The binder covers a patch of helices and loops on a bacterial polymerase beta nucleotidyltransferase domain-containing protein. An acidic helix runs into a loop rich in leucine, proline and tyrosine, with another helix and further loops alongside. The surface therefore offers both polar groups for hydrogen bonding and nonpolar side chains for burial.

Target sequence: MPKNGATAFGLSDDTWLQIRQTLAQYPQIEQAILYGSRAKGNYKPGSDIDLTLKGAQLDMGLLGDIEQSLDDLLLPYEIDLSLYAQLNHAELTDHIDRVGQVIYQR

Starting antibody Fv: VH: EVQLVESGGGLVKPGGSLRLSCAASGFTFSSYIMHWVRQTPEKRLEWVATIQGVLGKTYFPDSVKGRFTISRDNAKNSLYLQMNSLRAEDTAVYYCARLSRRGRSPNSYFLDVWGQGTTVTVSS VL: DIVMTQTPLSLSVTPGQPASISCKSSQRPLEDDLEPFLNWYLQKPGQSPQLLIYYISNRASGVPDRFSGSGSGTDFTLKISRVEAEDVGVYYCMQILNQRLTFGGGTKVEIK

Structure prediction before any mutation:
């Protein structure tokens, strides 16, 4: 189970709850991993939320639906969403593996 | 041209029911959160319902929760408001409205397109 | 629940003179020191409401620069530097918070 911090990565518990509840509507999502400035701790107010998803049943059509569902939360933050398996750059995936934080686990 | 057109308003007795429709055109309807907002005879604007584009989650103020239902048919570019157990205080002009977003980090949200409205009168 | 209080309820303004409308929120919806999603709408006679200002201070497309918005926290202001006849109507502030939309009570602007 992902650890739930109070102001984890500059976002409130309520904001994380909204994100996780939305992701939970998609059983194809096995994990969601936060990376980028929020995972590194050098974010600013309003910084993007960089998430990559793992799940064997995920595809680009479903990614679009998930992205729209997160956008529908009306958060002030841009959510940059990707499929981990579709990242074709080893340096990026290695970066995610080093600094990534699991914020949602099925 | 982006356009929203409401219909289905009319006169109804207290306790009655009415179904409003909103026809959308000129944009990808399924990508947008849609709202119903009403304007009372005193010219107050009141939000009455929200429906999300993909998951279809709905939200209502306490004043209408349990009496009103919002739905959408994305294939027909149509938004609906089912109003049951109507009361005199539900008398208003009902607008459908589209929520748009602008910018990033932070995003901003606003109702950018409104229909012309349809009038609902609840009277004995 | 949030209450949005607008003052004054009405204004009668000599053409060319300034006007100022206050909008106060009953709550301080602060996360990450970000300001609330606070918007202003104008409803001209016989028309539907139209967006005037979004996110406190940004003018919507086609809105003249005599309109300005400002404020922070719970206190917001719309100013019209020089009121013109076409500015007549009812002005509403609105806040979006937690999926809820809350409008102010409206301010009617008329020309003397």
């Amino acid at each position: 189970m992902p650890k739930n911090g109070a102001t984890a990565f500059g976002l409130s518990d309520d904001t994380w709850l909204q994100i996780r509840q939305t992701l939970a509507q998609y059983p194809q999502i096995e994990q969601a991993i936060l990376y980028g400035s929020r995972a590194k701790g050098n974010y600013k107010p309003g910084s993007d939320i960089d998430l990559t998803l793992k799940g064997a049943q995920l595809d680009m059509g479903l990614l679009g639906d998930i992205e729209q569902s997160l956008d529908d939360l009306l958060l002030p933050y841009e959510i940059d969403l990707s499929l981990y398996a579709q990242l074709n750059h080893a340096e990026l995936t290695d970066h995610i593996d080093r600094v990534g934080q699991v914020i949602y686990q099925r | 041209e982006v356009q929203l057109v409401e219909s289905g308003g009319g006169l109804v007795k207290p306790g009655g029911s009415l179904r409003l429709s909103c026809a959308a055109s000129g944009f990808t309807f399924s990508s947008y959160i849609m709202h119903w907002v009403r304007q009372t005879p005193e010219k107050r604007l009141e939000w009455v319902a929200t429906i999300q584009g993909v998951l279809g989650k709905t939200y209502f103020p306490d004043s209408v929760k349990g009496r009103f239902t919002i739905s959408r048919d994305n294939a027909k570019n149509s938004l609906y408001l089912q109003m049951n157990s109507l009361r005199a205080e539900d008398t208003a002009v009902y607008y459908c409205a589209r929520l748009s977003r602008r910018g990033r980090s932070p995003n901003s949200y606003f109702l950018d397109v409104w229909g012309q409205g349809t009038t609902v009168t609840v009277s004995s | 629940d949030i209450v949005m209080t607008q003052t004054p309820l009405s204004l009668s303004v000599t053409p060319g003179q300034p006007a100022s409308i206050s909008c106060k929120s009953s709550q301080r919806p602060l996360e990450d020191d970000l300001e609330p999603f606070l918007n202003w709408y104008l409803q001209k006679p016989g028309q539907s409401p139209q967006l005037l200002i979004y996110y406190i201070s940004n003018r919507a497309s086609g809105v003249p620069d005599r309109f300005s918005g400002s404020g922070s926290g719970t206190d917001f202001t719309l100013k019209i530097s020089r009121v013109e006849a076409e500015d007549v109507g009812v002005y509403y502030c609105m806040q979006i918070l937690n999926q809820r939309l809350t409008f102010g009570g409206g301010t009617k602007v008329e020309i003397k």

Binder residues are labelled heavy or light, and residues without a chain label belong to the target. Numbering is sequential along each chain and follows no antibody scheme. The structures and binding effects described here, however plausible, are computed rather than measured. Each mutant is made from the parent sequence, meaning the best design up to that point.

## Mutant 1: heavy P106I

For heavy P106I, the model predicts essentially unaltered binding. The proline, in CDR-H3, rests against P76 in the target loop. Isoleucine keeps that contact and also reaches G46, but the extra reach brings no evident benefit. The parent sequence stays as it is.

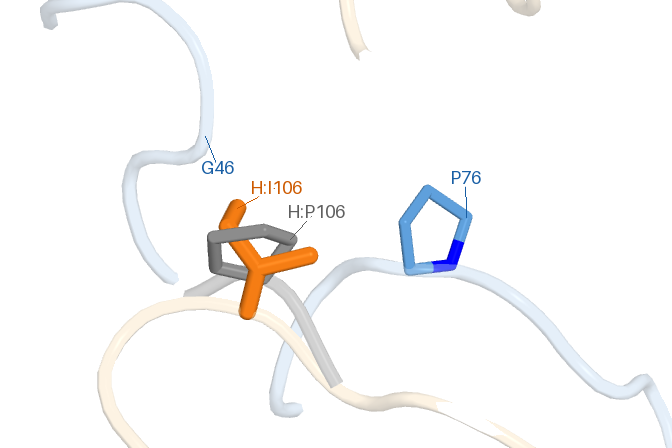
Heavy P106I beside target G46 and P76, with the old side chain in gray, the new one in orange and target residues in blue. Only one of the repeated predictions is pictured each time, with dashes for its possible hydrogen bonds; a bond that most other predictions lack is treated as absent in the text.

## Mutant 2: heavy G53S

Introduce heavy G53S and predicted binding improves. Glycine at this CDR-H2 position hydrogen-bonds to D72 through its backbone. Serine preserves that bond and adds side-chain bonds to Q68 and D72, one helical turn apart. A small hydroxyl bridging the two probably explains the gain, although CDR-H3 also shifts, giving up contacts with P76 and gaining others with E78. The substitution enters the parent sequence.

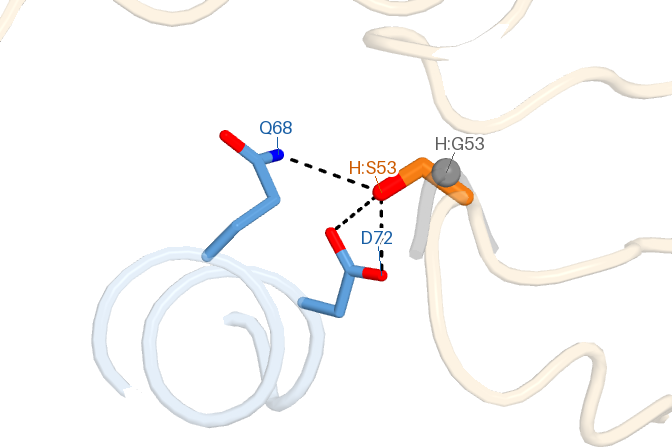
Heavy G53S with target Q68 and D72.

## Mutant 3: light Q99I

With light Q99I, modelled target engagement is comparable to that of the parent sequence. The glutamine, in CDR-L3, hydrogen-bonds to the backbone of D72 and L73. Isoleucine cannot make these bonds, but lies against L73 and L74. Nonpolar contact may roughly repay the lost polar interactions. The substitution is not kept.

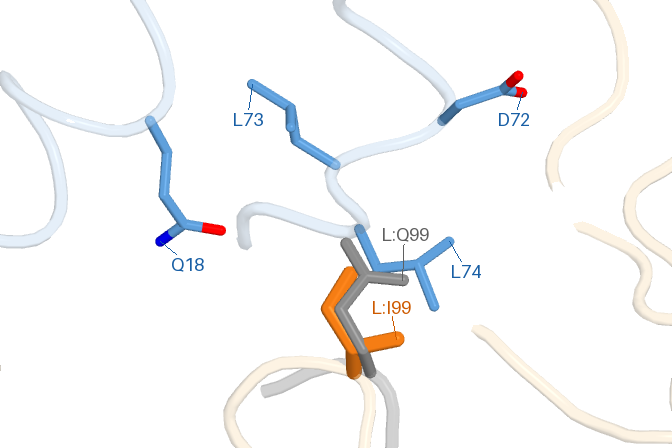
Light Q99I with target Q18, D72, L73 and L74.

## Mutant 4: light L30N and D32F

The prediction for light L30N with light D32F is little change in binding. Neither CDR-L1 position is much engaged in the parent sequence. Asparagine gives up the leucine's faint contact with P76, while phenylalanine only grazes P45 and Y77. An aromatic ring presumably adds little when so little of it meets the target. Neither substitution is kept.

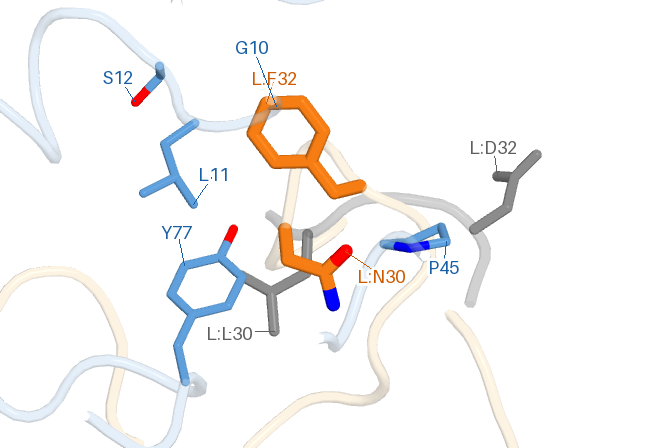
Light L30N and D32F near target S12, P45 and Y77, with the old binder superimposed on the new pose.

## Mutant 5: heavy I33N and V54Y

Combine heavy I33N with heavy V54Y and the result is a steep decline in predicted binding. The isoleucine in CDR-H1 sits against D72 and L74, which asparagine scarcely reaches. In CDR-H2, tyrosine retains the valine's contacts with Q68 and D72 and adds packing and a hydrogen bond to D65. Loss of nonpolar cover over L74 is a plausible cause, but the paired change cannot exclude a cost from the bulky tyrosine. Both are discarded.

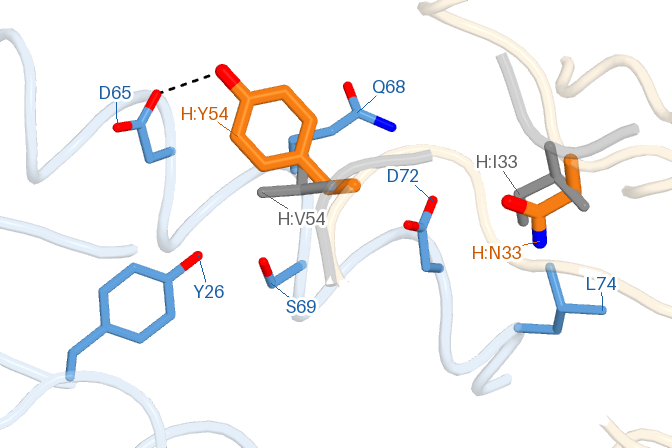
Heavy I33N and V54Y with target residues including D65, Q68, D72 and L74.

## Mutant 6: heavy L55S

Heavy L55S leaves computed engagement far below that of the parent sequence. This CDR-H2 leucine lies across Q25 and Y26 of one helix and S69 of another. The shorter, polar serine loses Y26 and only brushes the other two. The site appears to need enough nonpolar bulk to span the helices, and leucine stays.

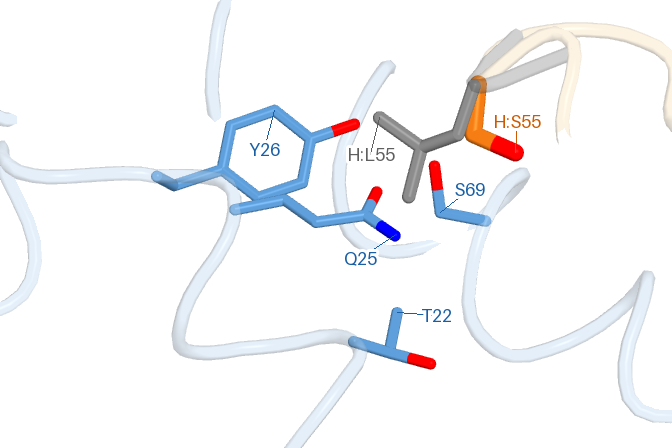
Heavy L55S with target T22, Q25, Y26 and S69.

## Mutant 7: heavy P106D

For heavy P106D, the model returns about the same binding. The proline now has only marginal contact with E78, as does the aspartate that replaces it. Like charges might repel, but these side chains seem too loosely associated for that to matter. Together with the isoleucine mutant, this suggests a tolerant position. Proline is retained.

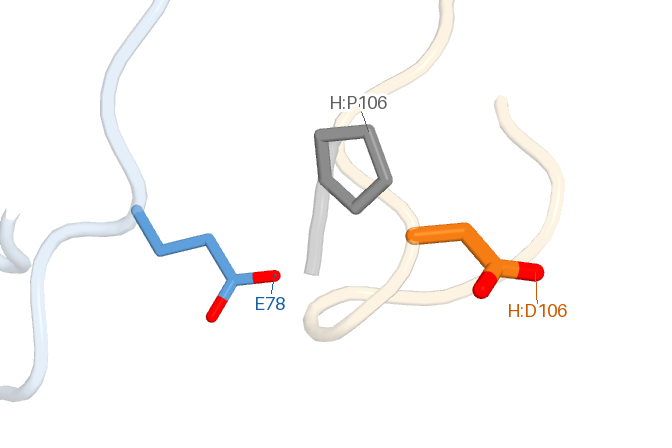
Heavy P106D near target E78, with the old binder superimposed on the new pose.

## Mutant 8: light N98R

Make the substitution light N98R and binding is predicted to improve. The asparagine in CDR-L3 has no lasting contact with the target, whereas the longer arginine forms a salt bridge with helical D14. Placing positive charge near this acidic residue probably helps. CDR-H3 also rearranges, with heavy N107 regaining P76 as contacts with E78 are lost, so the benefit may not be wholly local. Arginine joins heavy S53 in the parent sequence.

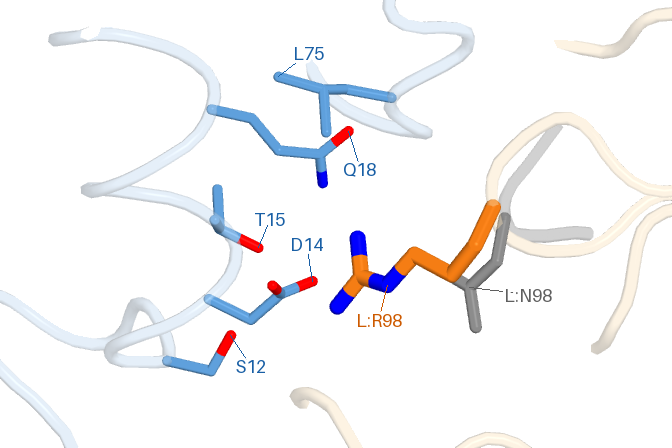
Light N98R with target S12, D14, T15, Q18 and L75.

## Mutant 9: heavy L99M and light R98K

Heavy L99M and light R98K together give predicted engagement comparable to that of the parent sequence. In CDR-H3, methionine meets L74 just as leucine does. Lysine keeps the positive charge but has only slight contact with D14. The salt bridge itself may thus be dispensable, with nearby positive charge being enough, although the two substitutions are not separated here. Neither is adopted.

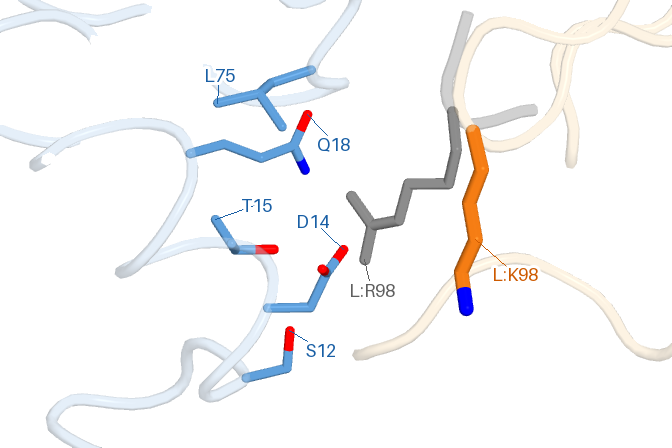
Light R98K with target S12, D14, T15, Q18 and L75.

## Mutant 10: heavy S53Y

The model predicts severely impaired binding for heavy S53Y. Tyrosine lies against Q68 and D72 but makes none of the serine's hydrogen bonds, including the one from the backbone. Farther away, light D32 loses P45 and G46. Both side chains carry a hydroxyl, but tyrosine holds it at the end of a large ring, probably too far out to serve the same partners. Serine stays.

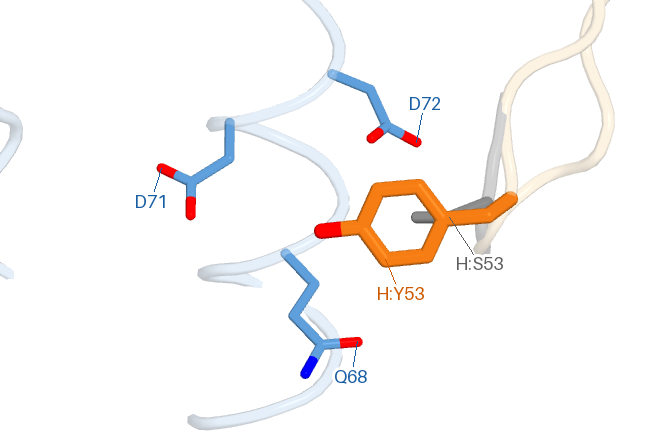
Heavy S53Y with target Q68, D71 and D72.

## Mutant 11: heavy V54P and N107L

Introduce heavy V54P with heavy N107L and predicted binding falls sharply. Proline still touches Q68, but it has no amide hydrogen, and the valine's backbone bond to D72 disappears. Neighbouring heavy S53 loses its side-chain bond to D72 as well. In CDR-H3, leucine gives up the asparagine's bonds to the backbone of L75 and Y77 and lies against P76 and Y77. Disruption around D72 is a likely cause, though this pair alone cannot establish it. The parent sequence is unchanged.

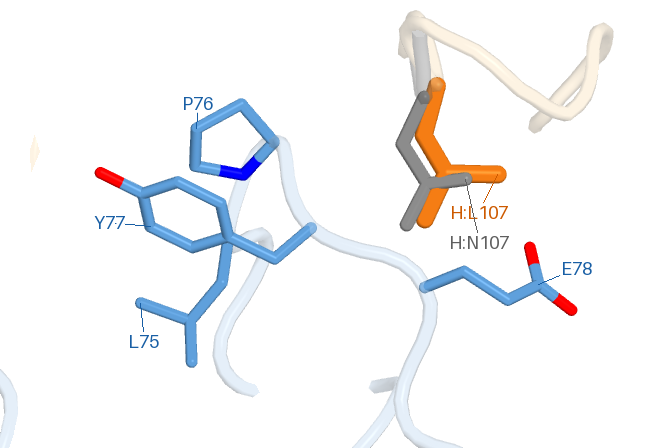
Heavy N107L with target L75, P76, Y77 and E78.

## Mutant 12: heavy S53N and light F37V

With heavy S53N and light F37V, modelled engagement is reduced relative to the parent sequence. Asparagine, although polar, fails to reproduce the serine's bonds to Q68 and D72. In CDR-L1, valine loses the contact that the phenylalanine ring makes with P76, and heavy N107 also lets go of that proline. Either substitution could account for the decline, and both are dropped.

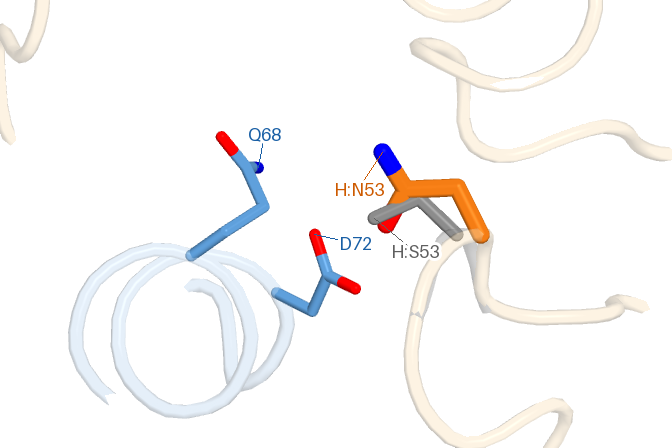
Heavy S53N with target Q68 and D72.

## Mutant 13: heavy N107L and light E31D

The computed result for heavy N107L with light E31D is roughly unaltered binding. Leucine exchanges hydrogen bonds to the target loop for packing against Y77 and E78. In CDR-L1, the shorter aspartate keeps the bonds to the S12 and T15 side chains but loses Y77 and the S12 backbone. Heavy R104 gains a salt bridge with D48. The substitutions may each be neutral or may offset one another, and the pair is not kept.

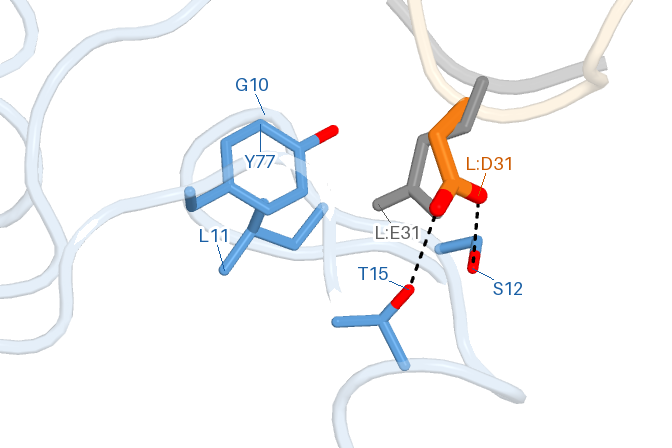
Light E31D with target G10, L11, S12, T15 and Y77.

## Mutant 14: heavy S53R

Put in heavy S53R and what follows is a large predicted loss of binding. Arginine forms a salt bridge with D72 and a bond to the Q68 backbone, which look attractive in isolation. However, heavy V54 loses its backbone bond to D72, and heavy I33 comes away from L74. As with tyrosine, a large side chain seems to disturb the close fit around this helix, and complementary charge does not compensate. Serine is retained.

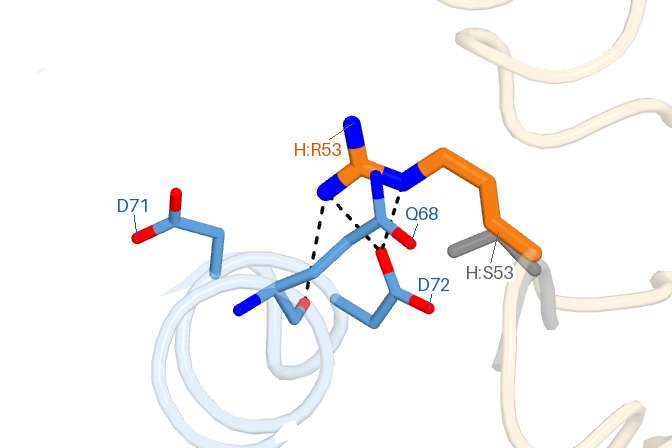
Heavy S53R with target Q68, D71 and D72.

## Mutant 15: heavy N107L and light Q99N

Heavy N107L with light Q99N improves predicted engagement over the parent sequence. Leucine replaces hydrogen bonding to the loop backbone with packing along P76, Y77 and E78. Light N99 keeps the glutamine's bond to the D72 backbone and its contact with L74, but loses the bond to L73. Nearby, light L30 settles against P76 and light R98 against L75.

Better nonpolar coverage of the loop may explain the gain. Yet heavy N107L also occurs in a neutral mutant and a much poorer one, and light Q99N is not tested alone, so the credit belongs to the pair. Both enter the parent sequence.

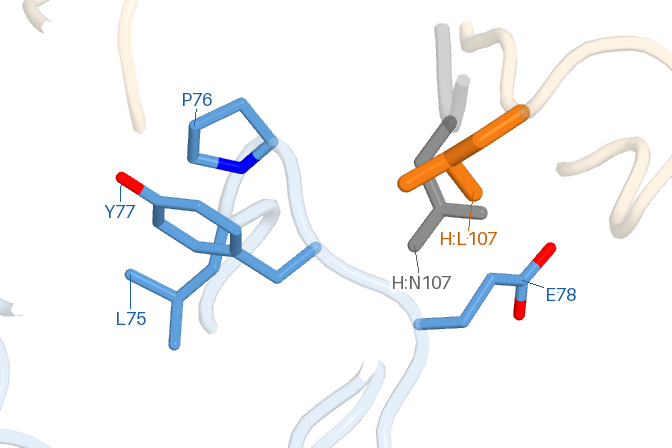
Heavy N107L alongside target L75, P76, Y77 and E78.

## Mutant 16: heavy L99M

For heavy L99M alone, the model predicts no appreciable shift in binding. Methionine takes over the leucine's contact with L74, while a few surrounding contacts are exchanged. The two nonpolar side chains are similar in size and appear interchangeable here, in agreement with mutant 9. Leucine stays.

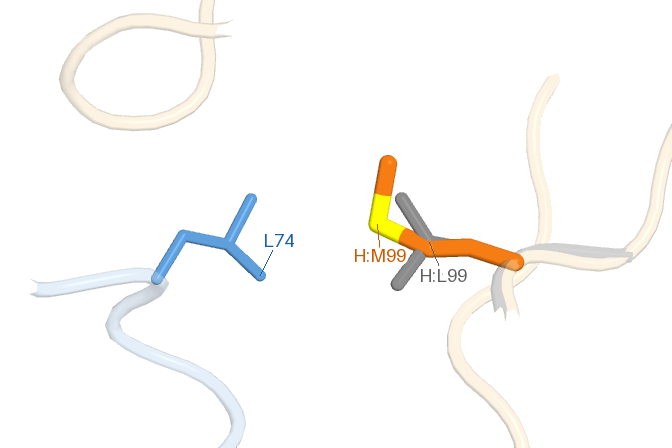
Heavy L99M with target L74.

## The resulting design

The best design overall is mutant 15, which carries heavy G53S, heavy N107L, light N98R and light Q99N. It is predicted to bind far better than the starting Fv, and its interface is modelled with confidence.

Final sequence: VH: EVQLVESGGGLVKPGGSLRLSCAASGFTFSSYIMHWVRQTPEKRLEWVATIQSVLGKTYFPDSVKGRFTISRDNAKNSLYLQMNSLRAEDTAVYYCARLSRRGRSPLSYFLDVWGQGTTVTVSS VL: DIVMTQTPLSLSVTPGQPASISCKSSQRPLEDDLEPFLNWYLQKPGQSPQLLIYYISNRASGVPDRFSGSGSGTDFTLKISRVEAEDVGVYYCMQILRNRLTFGGGTKVEIK

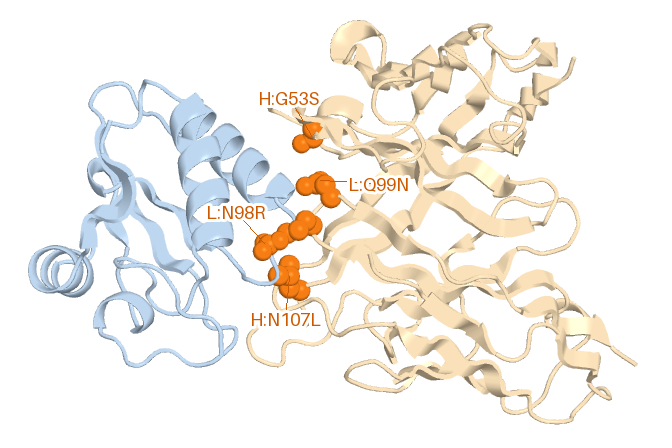
The whole final complex, with the target in pale blue, the binder in pale orange and side chains that differ from the start as orange spheres.

At the acidic helix, the predictions favor a close fit by CDR-H2. Heavy position 53 does best with serine, small enough to bond to both Q68 and D72. Heavy position 54 appears to need a backbone amide available to D72, and heavy position 55 a nonpolar side chain such as leucine to span Q25, Y26 and S69.

Along the adjoining loop, they favor nonpolar cover: heavy I33 and heavy L99 (or methionine) over L74, light F37 against P76, and heavy L107 in partnership with light N99. Near D14 they favor a long, positively charged side chain at light position 98. Heavy position 106 tolerates both replacements tried and gains from neither.

The clearest changes to avoid are a large side chain at heavy position 53, even one of complementary charge, and a small polar one at heavy position 55. The pairs heavy I33N with V54Y, heavy V54P with N107L, and heavy S53N with light F37V also weaken predicted binding. On this surface, a new contact seems to pay only when the fit around D72 and L74 is preserved.